Student: The target is a type II toxin-antitoxin system HicA family toxin from candidate-phyla bacteria: MSKLPRDVPGDQLIRALARAGWYQNHQVGSHVTLRHNEKPGKKLVIPVHPGRSLKPKILQRILREAELTIERPKELL

The starting binder is a nanobody, numbered sequentially along its chain: QVQLQESGGGLVQAGGSLRLSCAASGRTYSIGQMGWFRQAPGKEREFVATIIVQIGLTYYTDSVKGRFTISRDNAKNTVYLQMNSLKPDDTAVYYCAAARPVVLEFDDEGRYNYWGQGTQVTVSS

A model of the two together, with the target as the first chain:
Amino acid sequence: MSKLPRDVPGDQLIRALARAGWYQNHQVGSHVTLRHNEKPGKKLVIPVHPGRSLKPKILQRILREAELTIERPKELL
Amino acid sequence: QVQLQESGGGLVQAGGSLRLSCAASGRTYSIGQMGWFRQAPGKEREFVATIIVQIGLTYYTDSVKGRFTISRDNAKNTVYLQMNSLKPDDTAVYYCAAARPVVLEFDDEGRYNYWGQGTQVTVSS
Repeated sequence: MSKLPRDVPGDQLIRALARAGWYQNHQVGSHVTLRHNEKPGKKLVIPVHPGRSLKPKILQRILREAELTIERPKELL
Repeated sequence: QVQLQESGGGLVQAGGSLRLSCAASGRTYSIGQMGWFRQAPGKEREFVATIIVQIGLTYYTDSVKGRFTISRDNAKNTVYLQMNSLKPDDTAVYYCAAARPVVLEFDDEGRYNYWGQGTQVTVSS
């Protein structure tokens, strides 16, 4: 059976999401909030604990919320 | 709609290195994730590595961690698998695979929509 992803630290995920335009808006304690200029009203909240990886369900939720599917090429015309 | 073509397979001695390439063509803007699977003789196909295209996040099966690196060249719609410290047990046909949405069960081959024809990697002892 498929395994949920593990061993992905929160800071690694933040750096990866930056490549899709998610920038750090602010941080409260261990929780970093990311926003995206082309997705108003959307935010991602990522726990960052040194030496720890994200819980698999949290990673899945963040990836789902980040909307990492098809870019909209017709709207770029 | 999407075609995948692997290259870079061959014969290599144990301890050696090899780099596989997978070129994607067609409606490549629809691809959210690419990965590699392999099938040794007499065994079921198994997951090796995957990359989420837009963000470059990677994931590996345990037996290749630290030895294999998946990467992507966005300009060429090409994914690579750098294989170092190769072992005879790495001998297999390696298949490139792609999925339109991001696949949250990274190792579930049933979630990948497109497949290449495979490239043979043989590691001699």

Where do they meet?

Tutor: The binder's CDR2 lies against the target's helical Ala16, Leu17 and Arg19 and nearby Leu68. CDR3 reaches the target's Gln60, Leu63 and N-terminal stretch. All structures and binding outcomes here are model predictions, so experiments might disagree.

Student: In CDR3, the binder's Val102 rests on the target's Leu68. V102I: keep or toss?

Tutor: Keep; predicted binding improves, making this the working design. Ile102 also reaches the target's Ile70 and forms backbone hydrogen bonds with Thr69 and Glu71. Its extra carbon probably fills the nonpolar patch better.

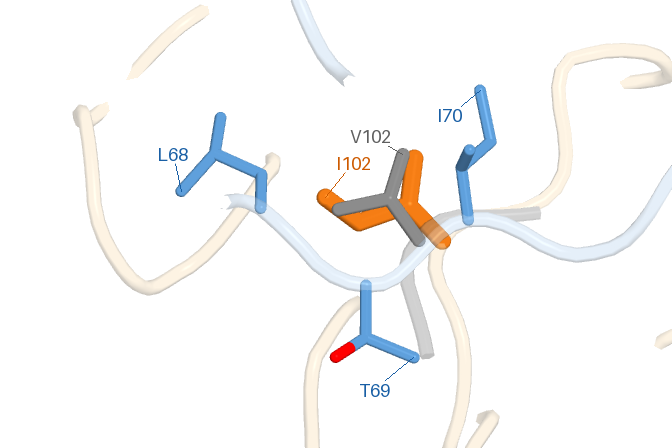
V102I beside target Leu68, Thr69 and Ile70, with the old side chain gray, the new orange and target residues blue. Each close-up shows one of several predicted models, with close polar atoms joined by dashes; a bond that most other predictions lack is treated as absent in the text.

Student: The binder's Leu104 contacts the target's Leu59, Gln60, Ile70 and Pro73. Does L104V reduce binding?

Tutor: Yes, in the prediction. The binder shifts, and Val104 only grazes the target's Pro5, Gln60, Leu63 and Arg64. Valine may be too short in this setting.

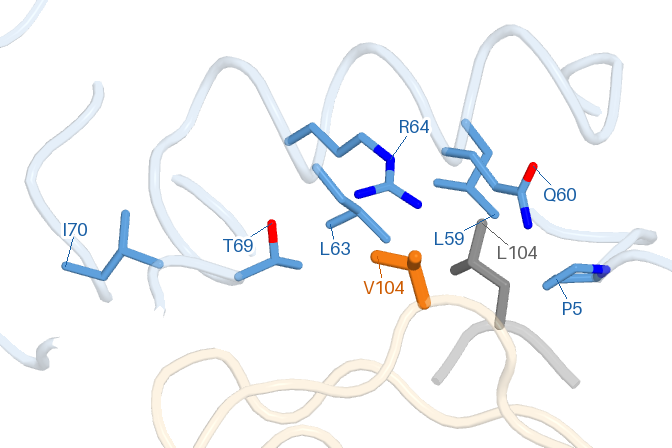
L104V near target Leu59, Gln60, Leu63 and Ile70.

Student: The binder's Ile55 covers the target's Ala16, Leu17 and Leu68, Thr58's backbone bonds to Gln12, and Glu105 touches Leu4 and Lys74. Would I55S+T58R+E105P be worth keeping?

Tutor: No, predicted binding declines sharply, and no reliable complex emerges. Serine may strip away nonpolar contact and proline may constrain CDR3, but their effects can't be separated.

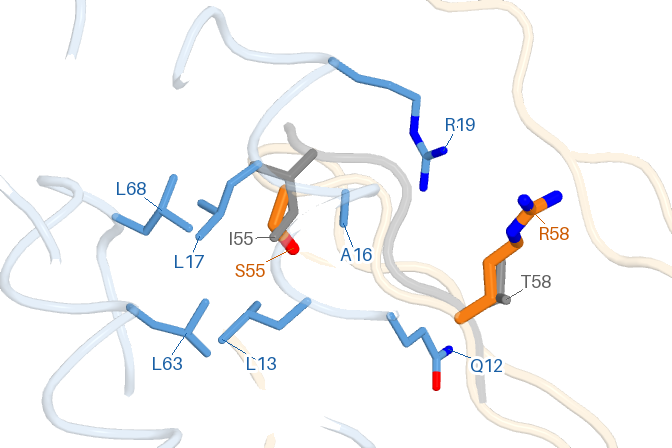
I55S+T58R laid onto the working design's pose, near target Gln12, Ala16, Leu17 and Leu68.

Student: The binder's Glu105 lies against the target's Leu4 and hydrogen-bonds to Lys74's backbone. How does E105D look?

Tutor: Poor; modelled binding deteriorates. Asp105 keeps that bond but touches the target's Pro73 instead of Leu4. The charge is unchanged, so shorter reach may be responsible.

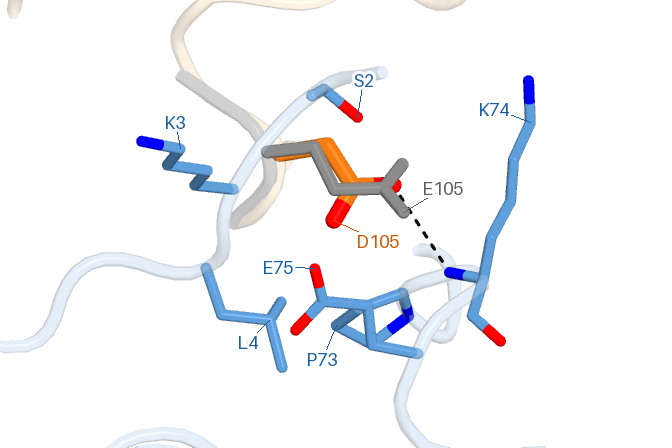
E105D near target Leu4, Pro73 and Lys74.

Student: The binder's Ile102 sits against the target's Leu68 and Ile70. I102Y: keep or toss?

Tutor: Toss; computed binding worsens. Tyr102 touches the target's Leu63 and Leu68 and bonds to the backbone of Leu63 and Arg64, but the binder moves and loses its backbone pairing with Thr69 and Glu71. The ring seems too bulky for the earlier fit.

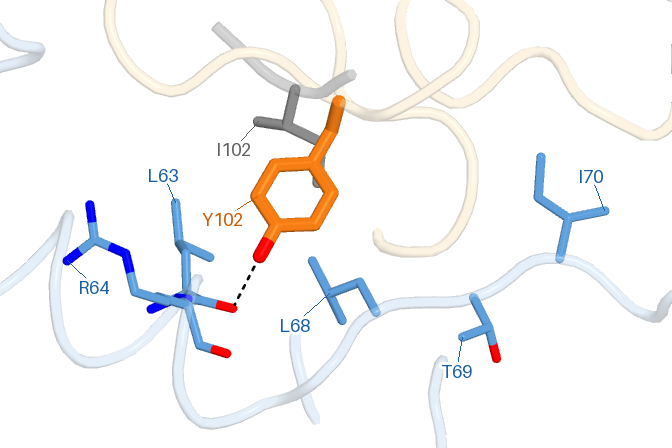
I102Y among target Leu63, Arg64, Leu68 and Ile70.

Student: The binder's Ile55 covers the target's Ala16, Leu17 and Leu68, while Gly56 and Thr58 bond through their backbones to Arg19 and Gln12. Does I55Y+G56Q+T58Q reduce binding?

Tutor: Yes, predicted binding falls steeply, with no dependable placement. Tyrosine might crowd the target's helix, though any of these swaps could contribute.

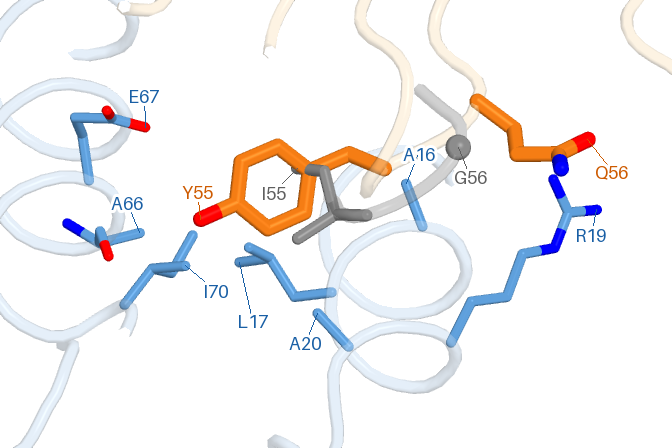
I55Y+G56Q near target Ala16, Leu17 and Arg19.

Student: Would I55L alone, at that same Ala16, Leu17 and Leu68 patch of the target, be worth keeping?

Tutor: No, modelled binding declines. Leu55 keeps those partners, but the binder's Gly56 loses its bond to the target's Arg19, and Leu57 leaves Val8 and Leu13. Different branching may nudge the loop.

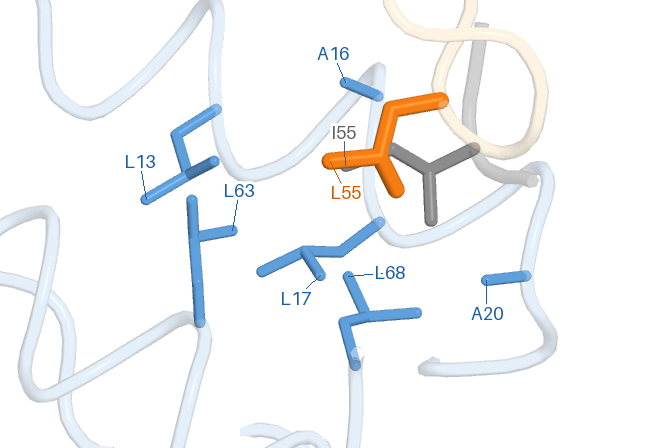
I55L against target Ala16, Leu17 and Leu68.

Student: The binder's Leu57 meets the target's Val8, Gln12, Leu13 and Ala16; Ile102 meets Leu68 and Ile70; Leu104 meets Leu59, Gln60, Ile70 and Pro73. How does L57Y+I102T+L104N look?

Tutor: Very poor; predicted binding deteriorates greatly, and the binder's position becomes uncertain. Adding polar groups at several largely nonpolar contacts is a plausible cause.

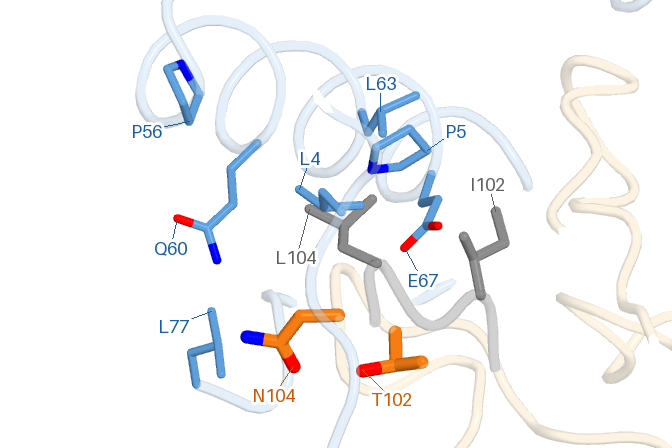
I102T+L104N near target Pro5, Gln60 and Leu63.

Student: The binder's Ile52 only brushes the target's Leu63, while Leu57 and Ile102 hold the contacts just described. I52V+L57V+I102V: keep or toss?

Tutor: Toss; computed binding is far worse, without a trustworthy complex. Shortening all these side chains together may leave too little nonpolar contact.

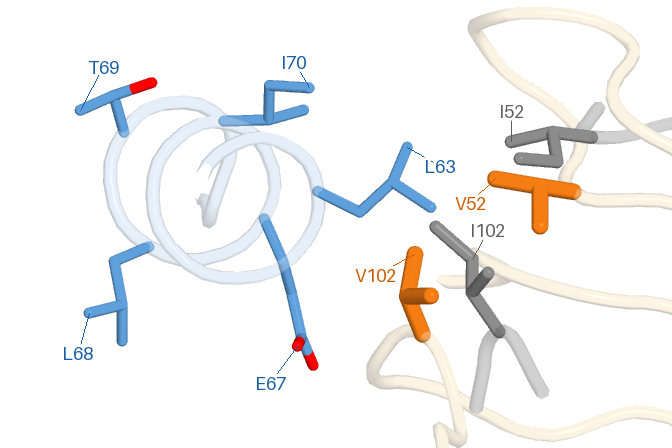
I52V+I102V near target Leu63, Leu68 and Ile70.

Student: The binder's Gly56 bonds to the target's Arg19, Tyr59 touches Pro5, Asp7 and Val8, and Leu104 still meets Leu59, Gln60, Ile70 and Pro73. Does G56E+Y59F+L104V reduce binding?

Tutor: No, it increases predicted binding and becomes the working design. In a shifted pose, Glu56 forms a salt bridge with the target's Arg19. Phe59 gives up a hydrogen bond to Asp7 and contacts Pro5, Val8 and Leu59, while Val104 meets Pro5, Gln60 and Arg64. L104V alone was unfavorable, so the CDR2 swaps may drive the gain, but neither is isolated.

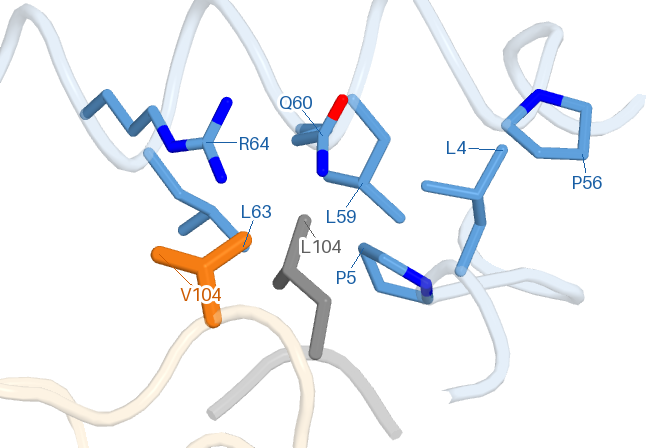
L104V near target Pro5, Gln60 and Arg64.

Student: The binder's Phe106 rests on the target's Pro5. Would F106L be worth keeping?

Tutor: Yes, modelled binding improves, so it joins the working design. Leu106 lies along the target's Lys3, Leu4 and Pro5, pairing backbones with Lys3. The smaller side chain probably lets the chains draw closer.

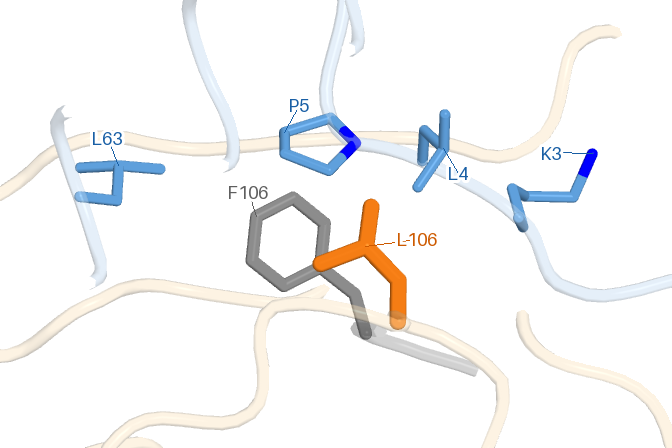
F106L beside target Lys3, Leu4 and Pro5.

Student: The binder's Ile55 covers the target's Ala16, Leu17 and Leu68, Ile102 now touches Leu63 and Leu68, and Val104 touches Gln60 and Arg64. How does I55V+I102V+V104L look?

Tutor: Promising: predicted binding improves, and all three enter the working design. Val55 keeps the same patch, and Val102 keeps the target's Leu68. Leu104 adds Leu63 and a backbone bond to Gln60. It may take over Leu63 from position 102, though the credit stays with the group.

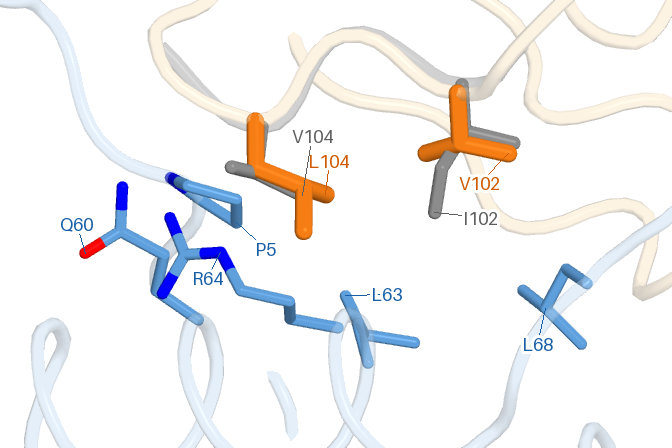
I102V+V104L near target Gln60, Leu63, Arg64 and Leu68.

Student: The binder's Gln54 touches the target's Ala20 and Ile70 and bonds to Thr69's backbone. Glu105 touches Ser2, and Leu106 follows Lys3 through Pro5. Q54W+E105T+L106Y: keep or toss?

Tutor: Toss; computed binding worsens greatly. Trp54 meets the target's Leu68 and Arg72 instead, Thr105 stays on Ser2, and Tyr106 loses the backbone pairing with Lys3. The binder's Tyr29 also loses its hold on Arg72. The larger rings may disturb the fit.

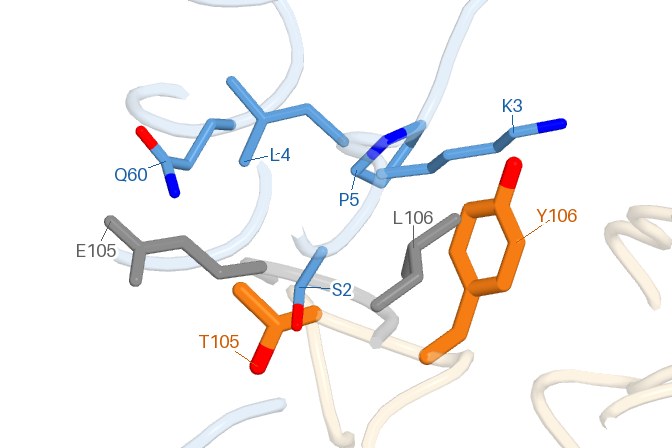
E105T+L106Y along target Ser2, Lys3, Leu4 and Pro5.

Student: The binder's Leu104 contacts the target's Gln60, Leu63 and Arg64. Does L104S reduce binding?

Tutor: Yes, predicted binding drops heavily. Ser104 retains only the target's Gln60, and the binder's Tyr29 loses Arg72. Serine is probably too small and polar to cover this helix face.

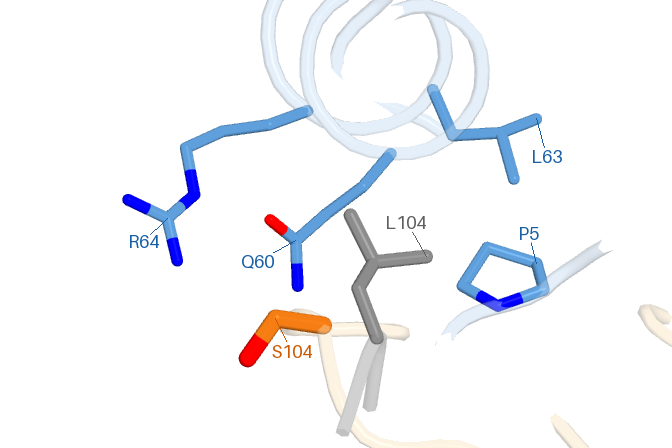
L104S near target Gln60, Leu63 and Arg64.

Student: The binder's Ile31 skims the target's Ile70, Glu56 pairs with Arg19, and Glu105 touches Ser2. Would I31L+E56D+E105P be worth keeping?

Tutor: No, modelled binding declines sharply. Each new residue keeps its partner, so those contacts explain little. The binder's Leu104 does lose its backbone bond to the target's Gln60, perhaps because the neighboring proline strains the loop.

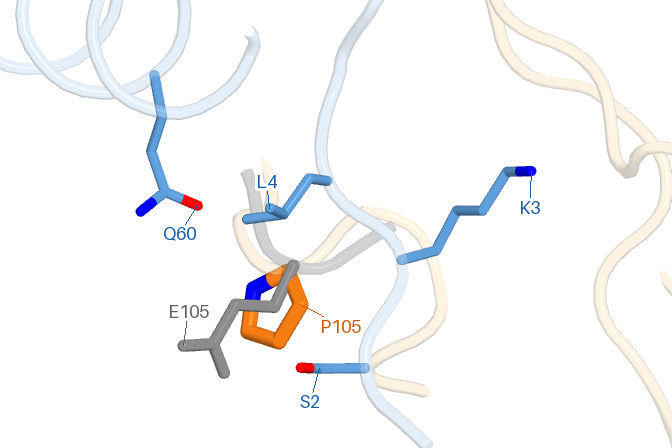
E105P near target Ser2, Lys3, Leu4 and Gln60.

Student: The binder's Ile52 brushes the target's Leu63 and Leu68, Val55 covers Ala16, Leu17 and Leu68, and Phe59 meets Pro5, Val8 and Leu59. How does I52D+V55I+F59Y look?

Tutor: Very poor; predicted binding deteriorates badly, leaving no credible arrangement. Ile55 and Tyr59 appeared in earlier working designs, so I suspect Asp52's charge beside the target's leucines.

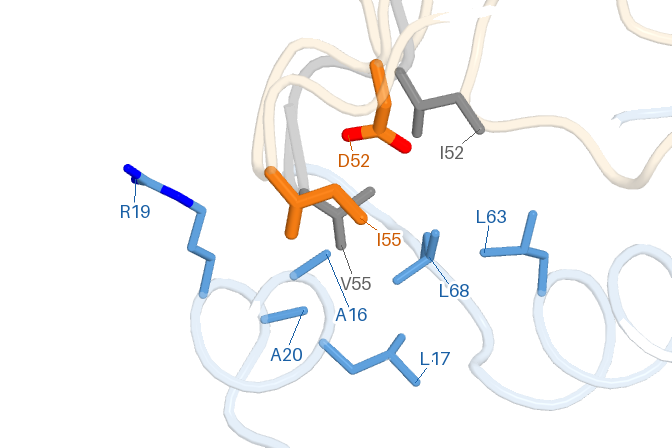
I52D+V55I laid onto the working design's pose, near target Ala16, Leu17, Leu63 and Leu68.

Student: In CDR1, the binder's Arg27 sits near the target's Arg72, both positive. R27Q: keep or toss?

Tutor: Either; computed binding is about the same, so the working design keeps Arg27. Gln27 makes no lasting contact, and the repulsion it removes was presumably minor.

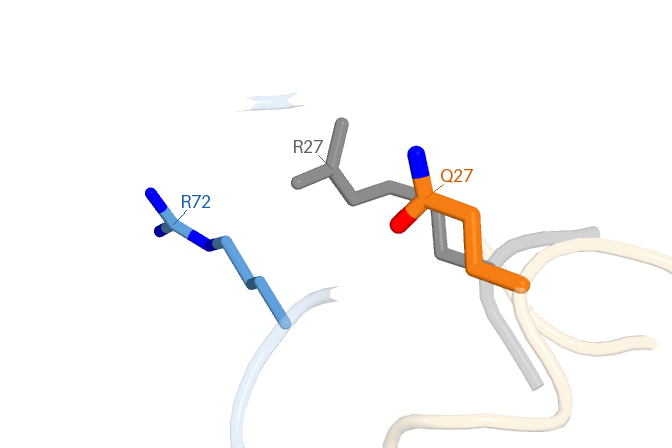
R27Q near target Arg72.

Student: The binder's Leu104 lies against the target's Gln60, Leu63 and Arg64. Does L104D reduce binding?

Tutor: Yes, predicted binding falls steeply, with no reliable placement. Even with the target's Arg64 nearby, a short, charged side chain seems a poor substitute for leucine's nonpolar surface.

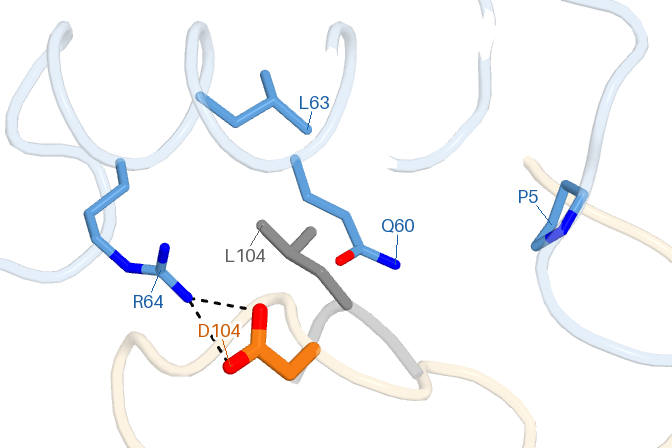
L104D near target Gln60, Leu63 and Arg64.

Student: Which design comes out best?

Tutor: The one carrying I55V+G56E+Y59F+F106L relative to the start, with far better predicted binding and a confidently modelled interface: QVQLQESGGGLVQAGGSLRLSCAASGRTYSIGQMGWFRQAPGKEREFVATIIVQVELTFYTDSVKGRFTISRDNAKNTVYLQMNSLKPDDTAVYYCAAARPVVLELDDEGRYNYWGQGTQVTVSS

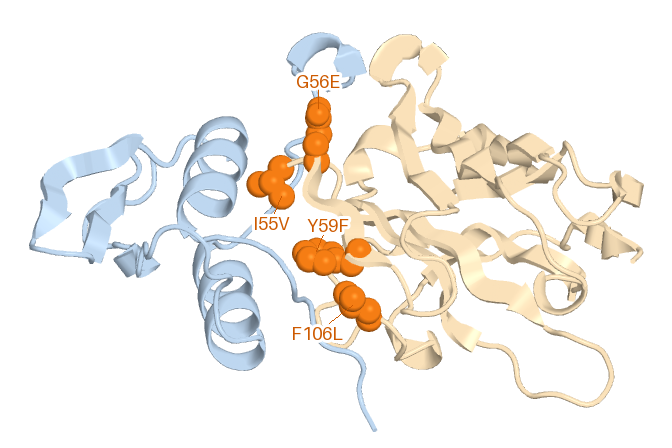
The whole final complex, target pale blue and binder pale orange, with side chains that differ from the start as orange spheres.

Student: So what does this target want from a binder?

Tutor: The predictions favor aliphatic side chains of the right size. The clearest cases are the binder's Leu104 against the target's Gln60, Leu63 and Arg64, and Leu106 along Lys3 through Pro5. They also favor valine or isoleucine at binder positions 55 and 102, around the target's Leu68, with the choice depending on neighboring residues. The binder's Glu56 opposite the target's Arg19, and Phe59 against Pro5, Val8 and Leu59, are favored as part of a combination.

They disfavor serine or aspartate at binder position 104, tyrosine at 102, leucine at 55 and aspartate at 105. On weaker evidence, from grouped swaps, they also argue against proline at 105, a charge at 52, and bulky rings at 54 or 55.